The binder covers a largely hydrophobic surface of a DUF3846 domain-containing protein from Brevibacillus, made up of short helices, strands, loops and the tail of the chain.

Target sequence: MIVVVKEPNKAAEIREIEGGLSPLQQIVDGRIEVVELINGFDLVCNEEFLFLDLEPNIVVNGELFFGTVFITKADDTGNFVSLSDSEVRLATMILNRMAVQLV

The binder is a nanobody (VHH), and it starts as: QVQLVESGGGLVQPGGSLRLSCAASGIILGILIAGWYRQAPGKQRELVARSNSAGRAEYADSVKGRFTISRDNDKSTVYLQMNSLKPEDTAVYYCNILHTIFSPNIVEESWGQGTQVTVSS

Backbone model:
């Protein structure tokens, strides 16, 4: 499935990943947590990002996320599905705009 | 420039309680991350409690159930309520915040000077 990944201090990028839990956990390097965004998007992050020694990455809706994150979406049954081409463009813009600048 | 002013430390008997405060001054838009660290003699500084702007709070296993981090965003103040204190809680406690200063994604980290907590009979 097609998702958009944002690593700390790197631009957002398209990534094709296999289905199942293990590929998702490999992206965020741990157990996943899902945070709903506007536009029908889901942000996937490490569920323990607050206590692990991870780098700050993005600020969205006033919340600072640490470590690698990605945007996906779910269907009506809660399964993650590929982003369309227009959804990829929007998700890429969102992630790059929300990148933290640590001063 | 943001300054953190810590207070509430002191000497307390085992089983007692203390409430640490950390007041932020200067120009900030908001506190994204608030944390308390501690350093005991001969040990490395360790994370004790951390909270974010979405209401998450996480604790070190050694203090879980006894300590509570909280904040008052209107006063730009962070608290650590410490109950059922033990001699092993003896340390210098440091406040740490990550906060915004110009826009929602421009973030600065600030540290307090530390406050001594001593748990002894």
């Amino acid at each position: 499935m097609i998702v958009v990944v944002k690593e700390p201090n790197k631009a957002a990028e398209i990534r094709e990943i296999e289905g199942g839990l293990s590929p998702l956990q490999q992206i965020v390097d741990g157990r996943i947590e899902v945070v709903e965004l506007i536009n029908g998007f889901d942000l996937v992050c490490n569920e323990e990002f607050l206590f692990l020694d991870l780098e700050p990455n993005i600020v969205v809706n006033g919340e600072l996320f640490f470590g690698t994150v990605f945007i996906t979406k779910a269907d009506d049954t809660g399964n993650f599905v590929s982003l369309s081409d227009s959804e990829v463009r929007l998700a890429t813009m969102i992630l790059n705009r929300m990148a933290v600048q640590l001063v | 420039q943001v300054q953190l002013v810590e207070s509430g430390g002191g000497l307390v008997q085992p089983g007692g309680s203390l409430r640490l405060s950390c007041a932020a001054s200067g120009i900030i838009l908001g506190i994204l991350i608030a944390g308390w660290y501690r350093q005991a003699p001969g040990k490395q500084r360790e994370l004790v409690a951390r909270s974010n702007s979405a209401g998450r709070a996480e604790y070190a296993d050694s203090v879980k159930g006894r300590f509570t981090i909280s904040r008052d965003n209107d006063k730009s103040t962070v608290y650590l309520q410490m109950n059922s204190l033990k001699p092993e809680d003896t340390a210098v406690y440091y406040c740490n915040i990550l906060h915004t200063i110009f826009s929602p994604n421009i973030v600065e980290e600030s540290w307090g000077q530390g406050t001594q907590v001593t748990v002894s009979s």

Residues are numbered sequentially along each chain, without an antibody numbering scheme. Every structure here, and every gain, loss or tie, is a computed estimate rather than a measurement. All swaps are in the binder, and each mutant is compared with the parent sequence, the best design up to that point.

## Mutant 1: R56T and V107N

Q: In CDR2, R56 forms a salt bridge with target E33 and rests on L50. In CDR3, V107 lies against target V100 and L102 and pairs its backbone with Q101 and V103. Is the R56T/V107N mutant predicted to bind worse than the parent sequence?

A: Yes, far worse, so the parent stays. No reliable complex emerges, leaving no new contacts to inspect. A polar asparagine may suit the greasy surroundings of position 107 poorly, but the swaps cannot be separated.

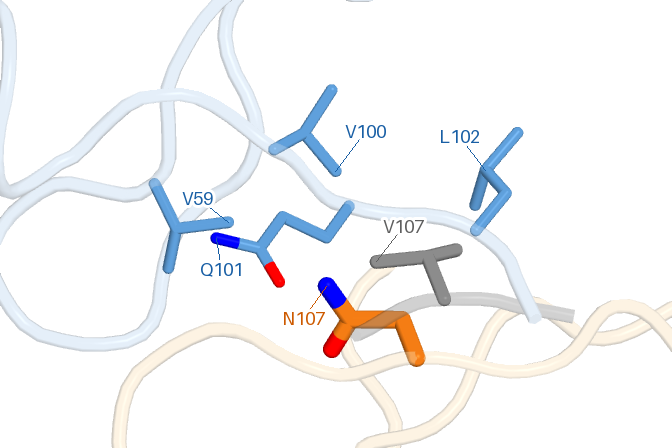
V107N beside target V59, V100, Q101 and L102, with the old side chain gray, the new one orange and target residues blue. In every panel, a dashed line is a polar contact in that particular model; some don't hold up in repeat predictions, and the text doesn't count them.

## Mutant 2: I33L

Q: I33 in CDR1 touches target F66. How would you characterise the predicted outcome of I33L?

A: Binding is essentially unchanged, and I33 stays. Leucine touches target L50 as well as F66, while binder E58 and N105 gain hydrogen bonds to the backbone of target F51 and R97, respectively. The similarly sized hydrophobes seem interchangeable here.

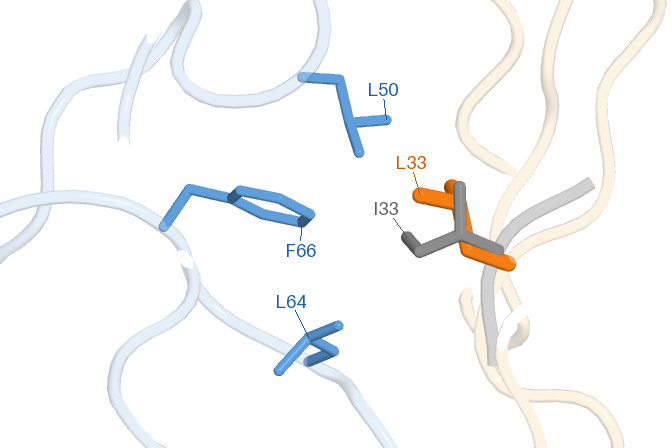
I33L with target L50, L64 and F66.

## Mutant 3: E58K and I106T

Q: E58 in CDR2 sits against target L50 and F51, and I106 in CDR3 against target Q101 and V103. Is E58K with I106T a predicted upgrade?

A: Yes, and both swaps enter the parent sequence. K58 keeps the old contacts and adds a salt bridge to target E48. T106 only grazes its neighbours, and binder N105 gains a hydrogen bond to the backbone of target R97. Removing a negative charge near E48 plausibly helps, though neither swap is tested alone.

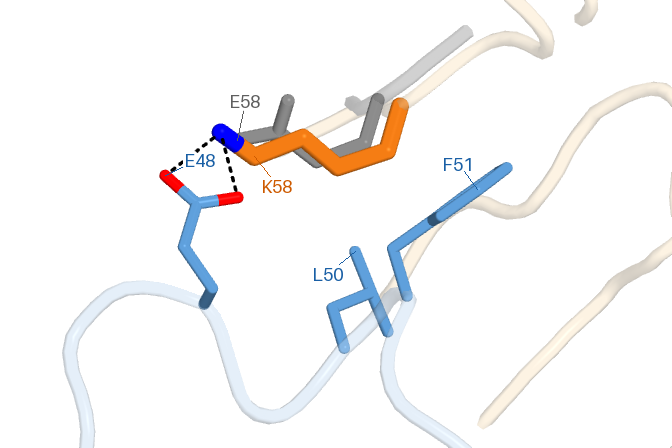
E58K with target E48, L50 and F51.

## Mutant 4: L98F

Q: L98 in CDR3 contacts target L64. Is L98F expected to weaken binding?

A: No, predicted binding improves, and F98 is carried forward. The ring reaches target P56 and F66 as well as L64, although binder A54 loses touch with target E63. The larger aromatic side chain probably covers a hydrophobic patch that leucine only partly fills.

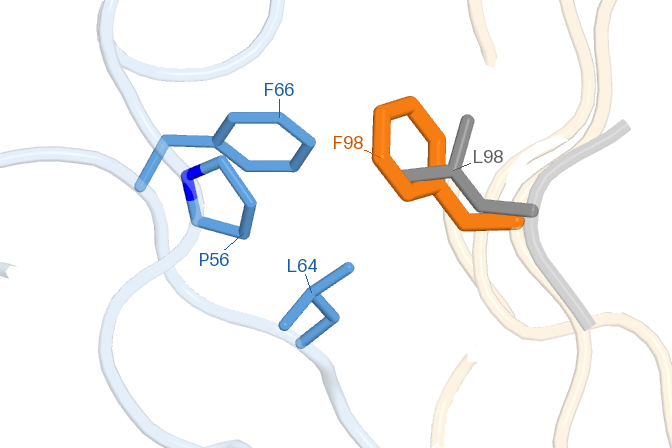
L98F with target P56, L64 and F66.

## Mutant 5: N105T

Q: N105 in CDR3 touches target V59, hydrogen-bonds to the backbone of R97 and A99, and pairs its own backbone with Q101. What is the modelled effect of N105T?

A: Binding is about the same, so N105 remains. Threonine keeps only the Q101 pairing, but it meets target M98, and binder T106 settles against target V103. The new packing may offset the lost hydrogen bonds.

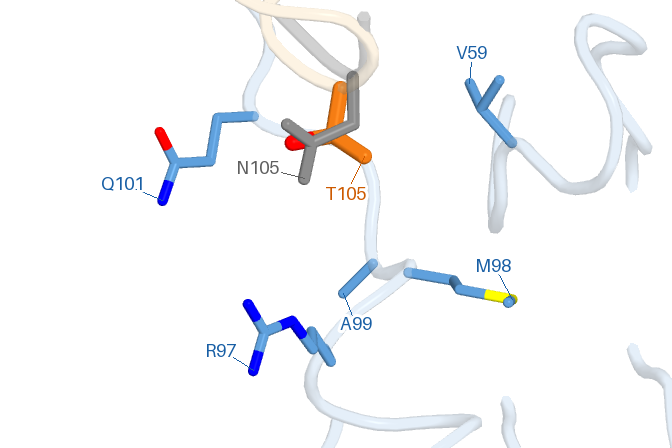
N105T with target V59, R97, M98, A99 and Q101.

## Mutant 6: F98P

Q: F98 covers target P56, L64 and F66. Is F98P an upgrade in predicted binding?

A: No, it is a large downgrade and is dropped. The complex cannot be modelled with confidence. Proline lacks the reach of phenylalanine and constrains the backbone, so it likely uncovers the patch and may distort CDR3.

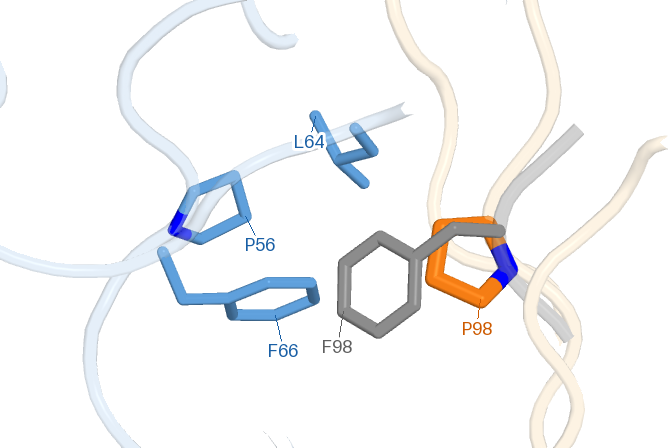
F98P with target P56, L64 and F66.

## Mutant 7: Y59H and V107R

Q: Y59 in CDR2 only brushes target F51, while V107 nestles against target V100 and L102 and pairs with the tail's backbone. Is Y59H with V107R predicted to bind worse than the parent?

A: Yes, much worse, with no trustworthy placement of the binder, and neither swap is kept. As in mutant 1, a polar residue replaces V107. That makes position 107 the likelier culprit, although both mutants carry another swap.

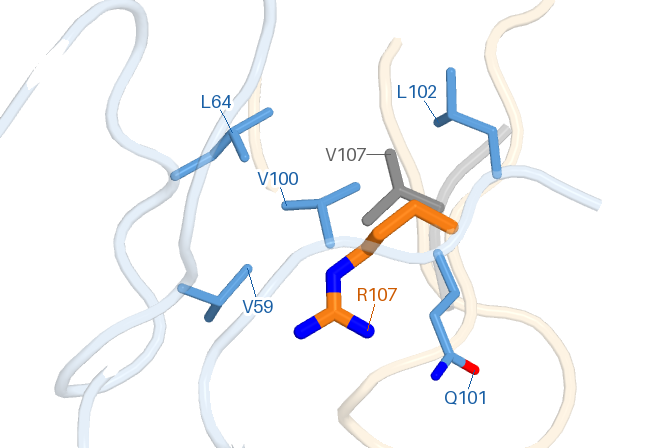
V107R with target V59, L64, V100, Q101 and L102.

## Mutant 8: N105T and E108W

Q: N105 touches target V59 and hydrogen-bonds to R97, A99 and Q101, and E108 in CDR3 leans on target V103. How would you describe predicted binding with N105T and E108W together?

A: It is impaired, and the parent stands. T105 behaves as before, and W108 still touches target V103, but binder I101 loses that contact. Binder R56 and F98 pick up target F49 and L102, respectively. Since N105T alone is neutral, the loss points to the tryptophan or the combination, perhaps because the bulky ring shifts CDR3.

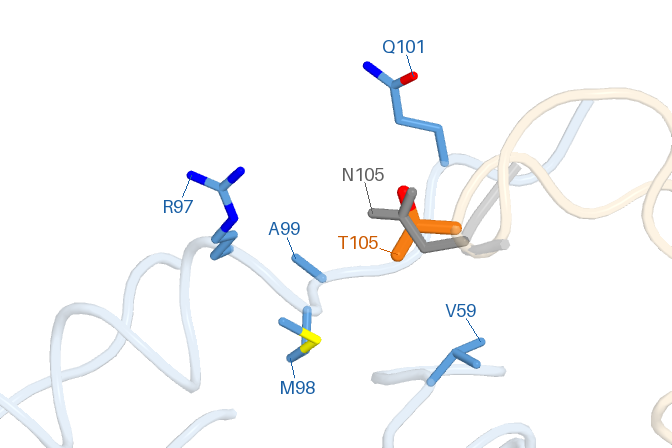
N105T with target V59, R97, M98, A99 and Q101.

## Mutant 9: L32F

Q: L32 in CDR1 rests on target L64. Does L32F count as a predicted upgrade?

A: No, it is a steep downgrade, and L32 stays. The ring touches target V59 and G62 as well as L64, while binder N105 loses V59. Phenylalanine may crowd the space between CDR1 and CDR3, though the contacts hardly explain so large a drop.

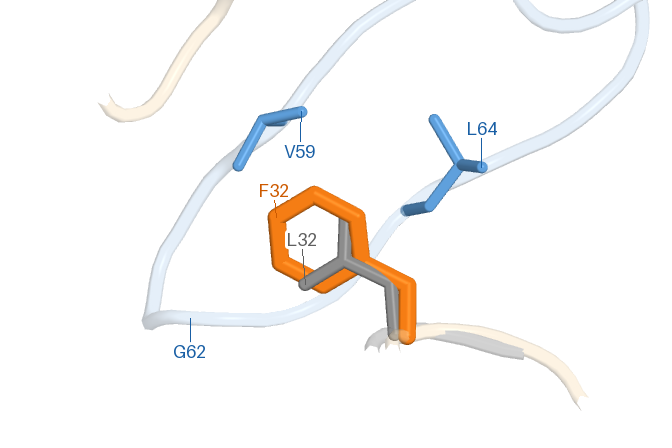
L32F with target V59, G62 and L64.

## Mutant 10: L32R and Y59R

Q: L32 contacts target L64, and Y59 skims target F51. Is the L32R/Y59R mutant computed to bind worse than the parent?

A: Yes, it is worse and is set aside. R32 touches target L64 and G62 and hydrogen-bonds to the G62 backbone, a bond that binder S53 loses. Binder N105 also loses its bond to target A99, while T106 gains contact with V103. R59 remains peripheral. Crowding at position 32 would again fit, but that swap is not isolated.

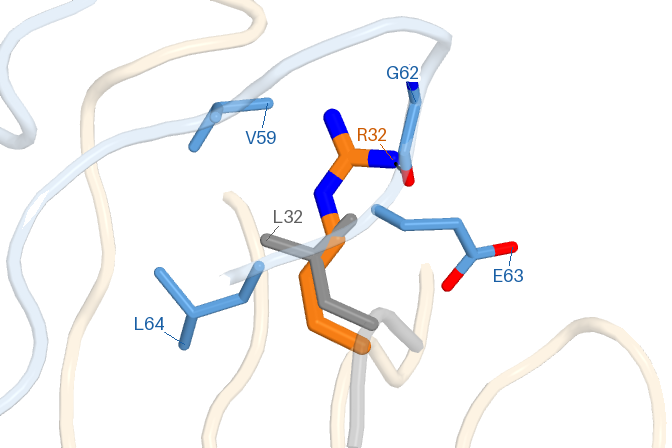
L32R with target V59, G62, E63 and L64.

## Mutant 11: N52W

Q: N52 in CDR2 touches target L50 and hydrogen-bonds to E63. How would you characterise the computed outcome of N52W?

A: Binding is impaired, so N52 is retained. Tryptophan spreads over target F49, L50, E63 and F65, and hydrogen-bonds to the L64 backbone instead of E63. Broader contact need not mean a better fit: the ring may be too large, or may bury acidic E63 without a partner.

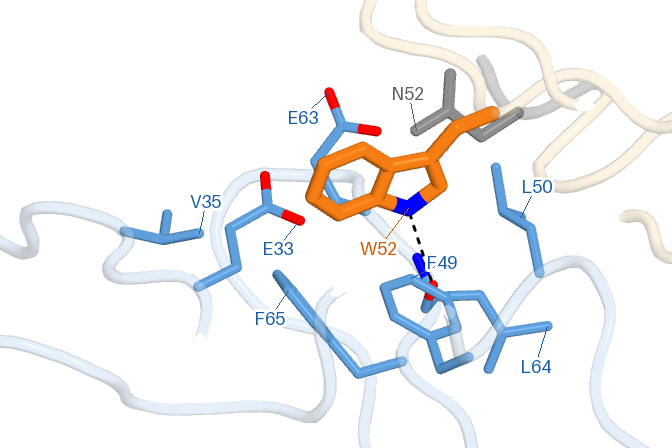
N52W with target E33, V35, F49, L50, E63, L64 and F65.

## Mutant 12: I33M

Q: In the current parent, I33 contacts target L50, L64 and F66. Is I33M expected to be an upgrade?

A: No, it is a predicted downgrade and is not kept. Methionine holds only F66, although binder A54 regains target E63. Branched isoleucine and leucine seem to fill this spot better than a slender, flexible chain.

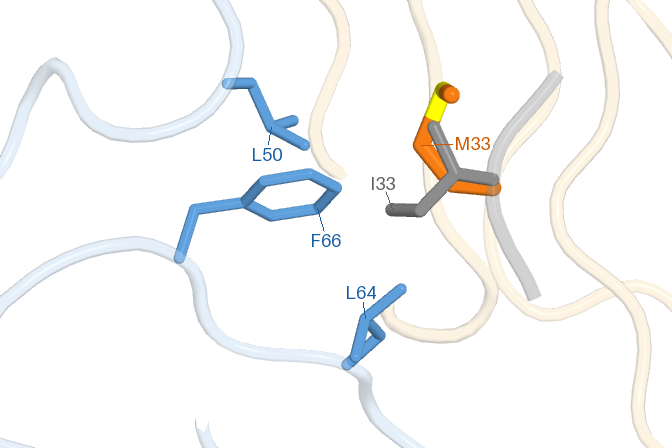
I33M with target L50, L64 and F66.

## Mutant 13: N105L

Q: N105 lies by target V59 and hydrogen-bonds to the backbone of R97, A99 and Q101. Is N105L worse in predicted binding?

A: Yes, and the parent is unchanged. Leucine touches target V59 and M98 and keeps the Q101 pairing, but loses the other bonds. Binder T106 gains target V103, while I101 loses it. Threonine gives up the same bonds harmlessly, so leucine's greater bulk or lack of polarity may be the problem.

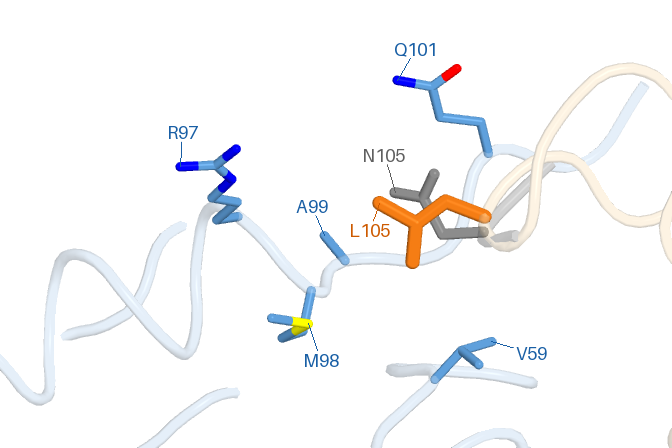
N105L with target V59, R97, M98, A99 and Q101.

## Mutant 14: R56H and Y59F

Q: R56 forms a salt bridge with target E33, and Y59 lightly touches target F51. What do R56H and Y59F do to predicted binding?

A: They leave it about level, and neither is adopted. H56 loses the bridge and just grazes target L50, while F59 stays marginal. The bridge appears dispensable, which adds to the suspicion of V107N in mutant 1.

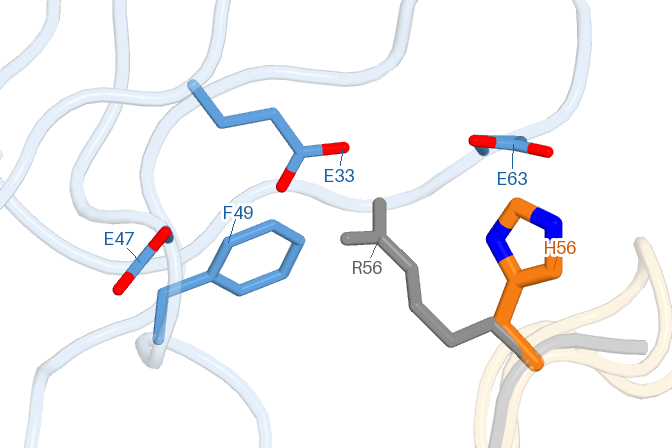
R56H with target E33, E47, F49 and E63.

## Mutant 15: Y59D

Q: Y59 makes only glancing contact with target F51. Is Y59D a modelled upgrade?

A: No, it is a sideways move, and Y59 stays. Aspartate is just as peripheral. Tolerance of so different a residue suggests that positions 107 and 32 drive the losses in mutants 7 and 10.

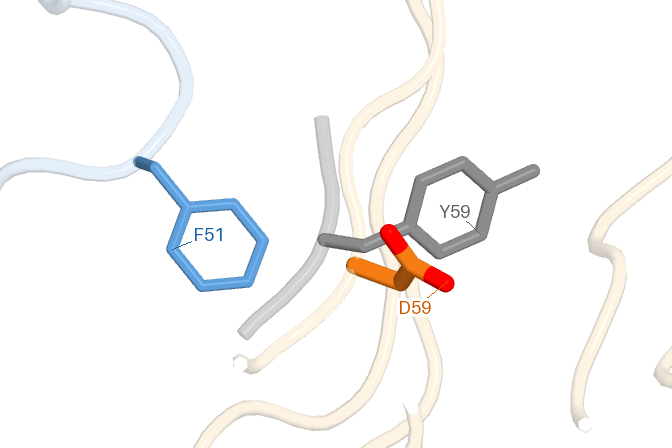
Y59D with target F51.

## Mutant 16: K58V

Q: K58 forms a salt bridge with target E48 and lies against L50 and F51. Is K58V predicted to bind worse than the parent?

A: No, it is better and becomes the parent sequence. Valine gives up the bridge but keeps L50 and F51. A compact hydrophobe probably suits these nonpolar neighbours better than either glutamate or lysine does.

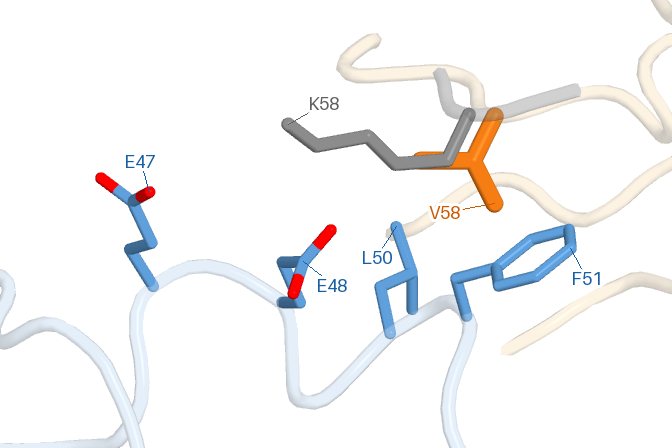
K58V with target E47, E48, L50 and F51.

## What this target wants

The best design carries E58V, L98F and I106T. It has a confidently modelled interface and is predicted to bind far better than the start.

Final sequence: QVQLVESGGGLVQPGGSLRLSCAASGIILGILIAGWYRQAPGKQRELVARSNSAGRAVYADSVKGRFTISRDNDKSTVYLQMNSLKPEDTAVYYCNIFHTIFSPNTVEESWGQGTQVTVSS

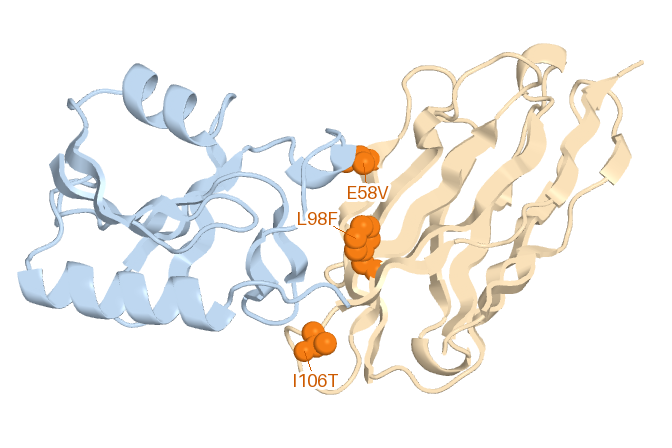
The final complex, with the target pale blue, the binder pale orange and side chains that differ from the start as orange spheres.

The predictions favor well-fitted hydrophobic side chains: an aromatic at binder position 98 over target P56, L64 and F66, valine at 58 against target L50 and F51, leucine at 32, and isoleucine or leucine at 33. Along the target's tail, they favor keeping the CDR3 backbone pairing with Q101 and V103, with valine at 107 and a small polar residue at 105. Binder position 59 looks permissive, and the salt bridges to target E33 and E48 look optional.

The predictions argue against proline at 98, methionine at 33, leucine at 105 and bulky residues at 32 or 52. On the less direct evidence of paired swaps, they also disfavor polar residues at 107 and tryptophan at 108.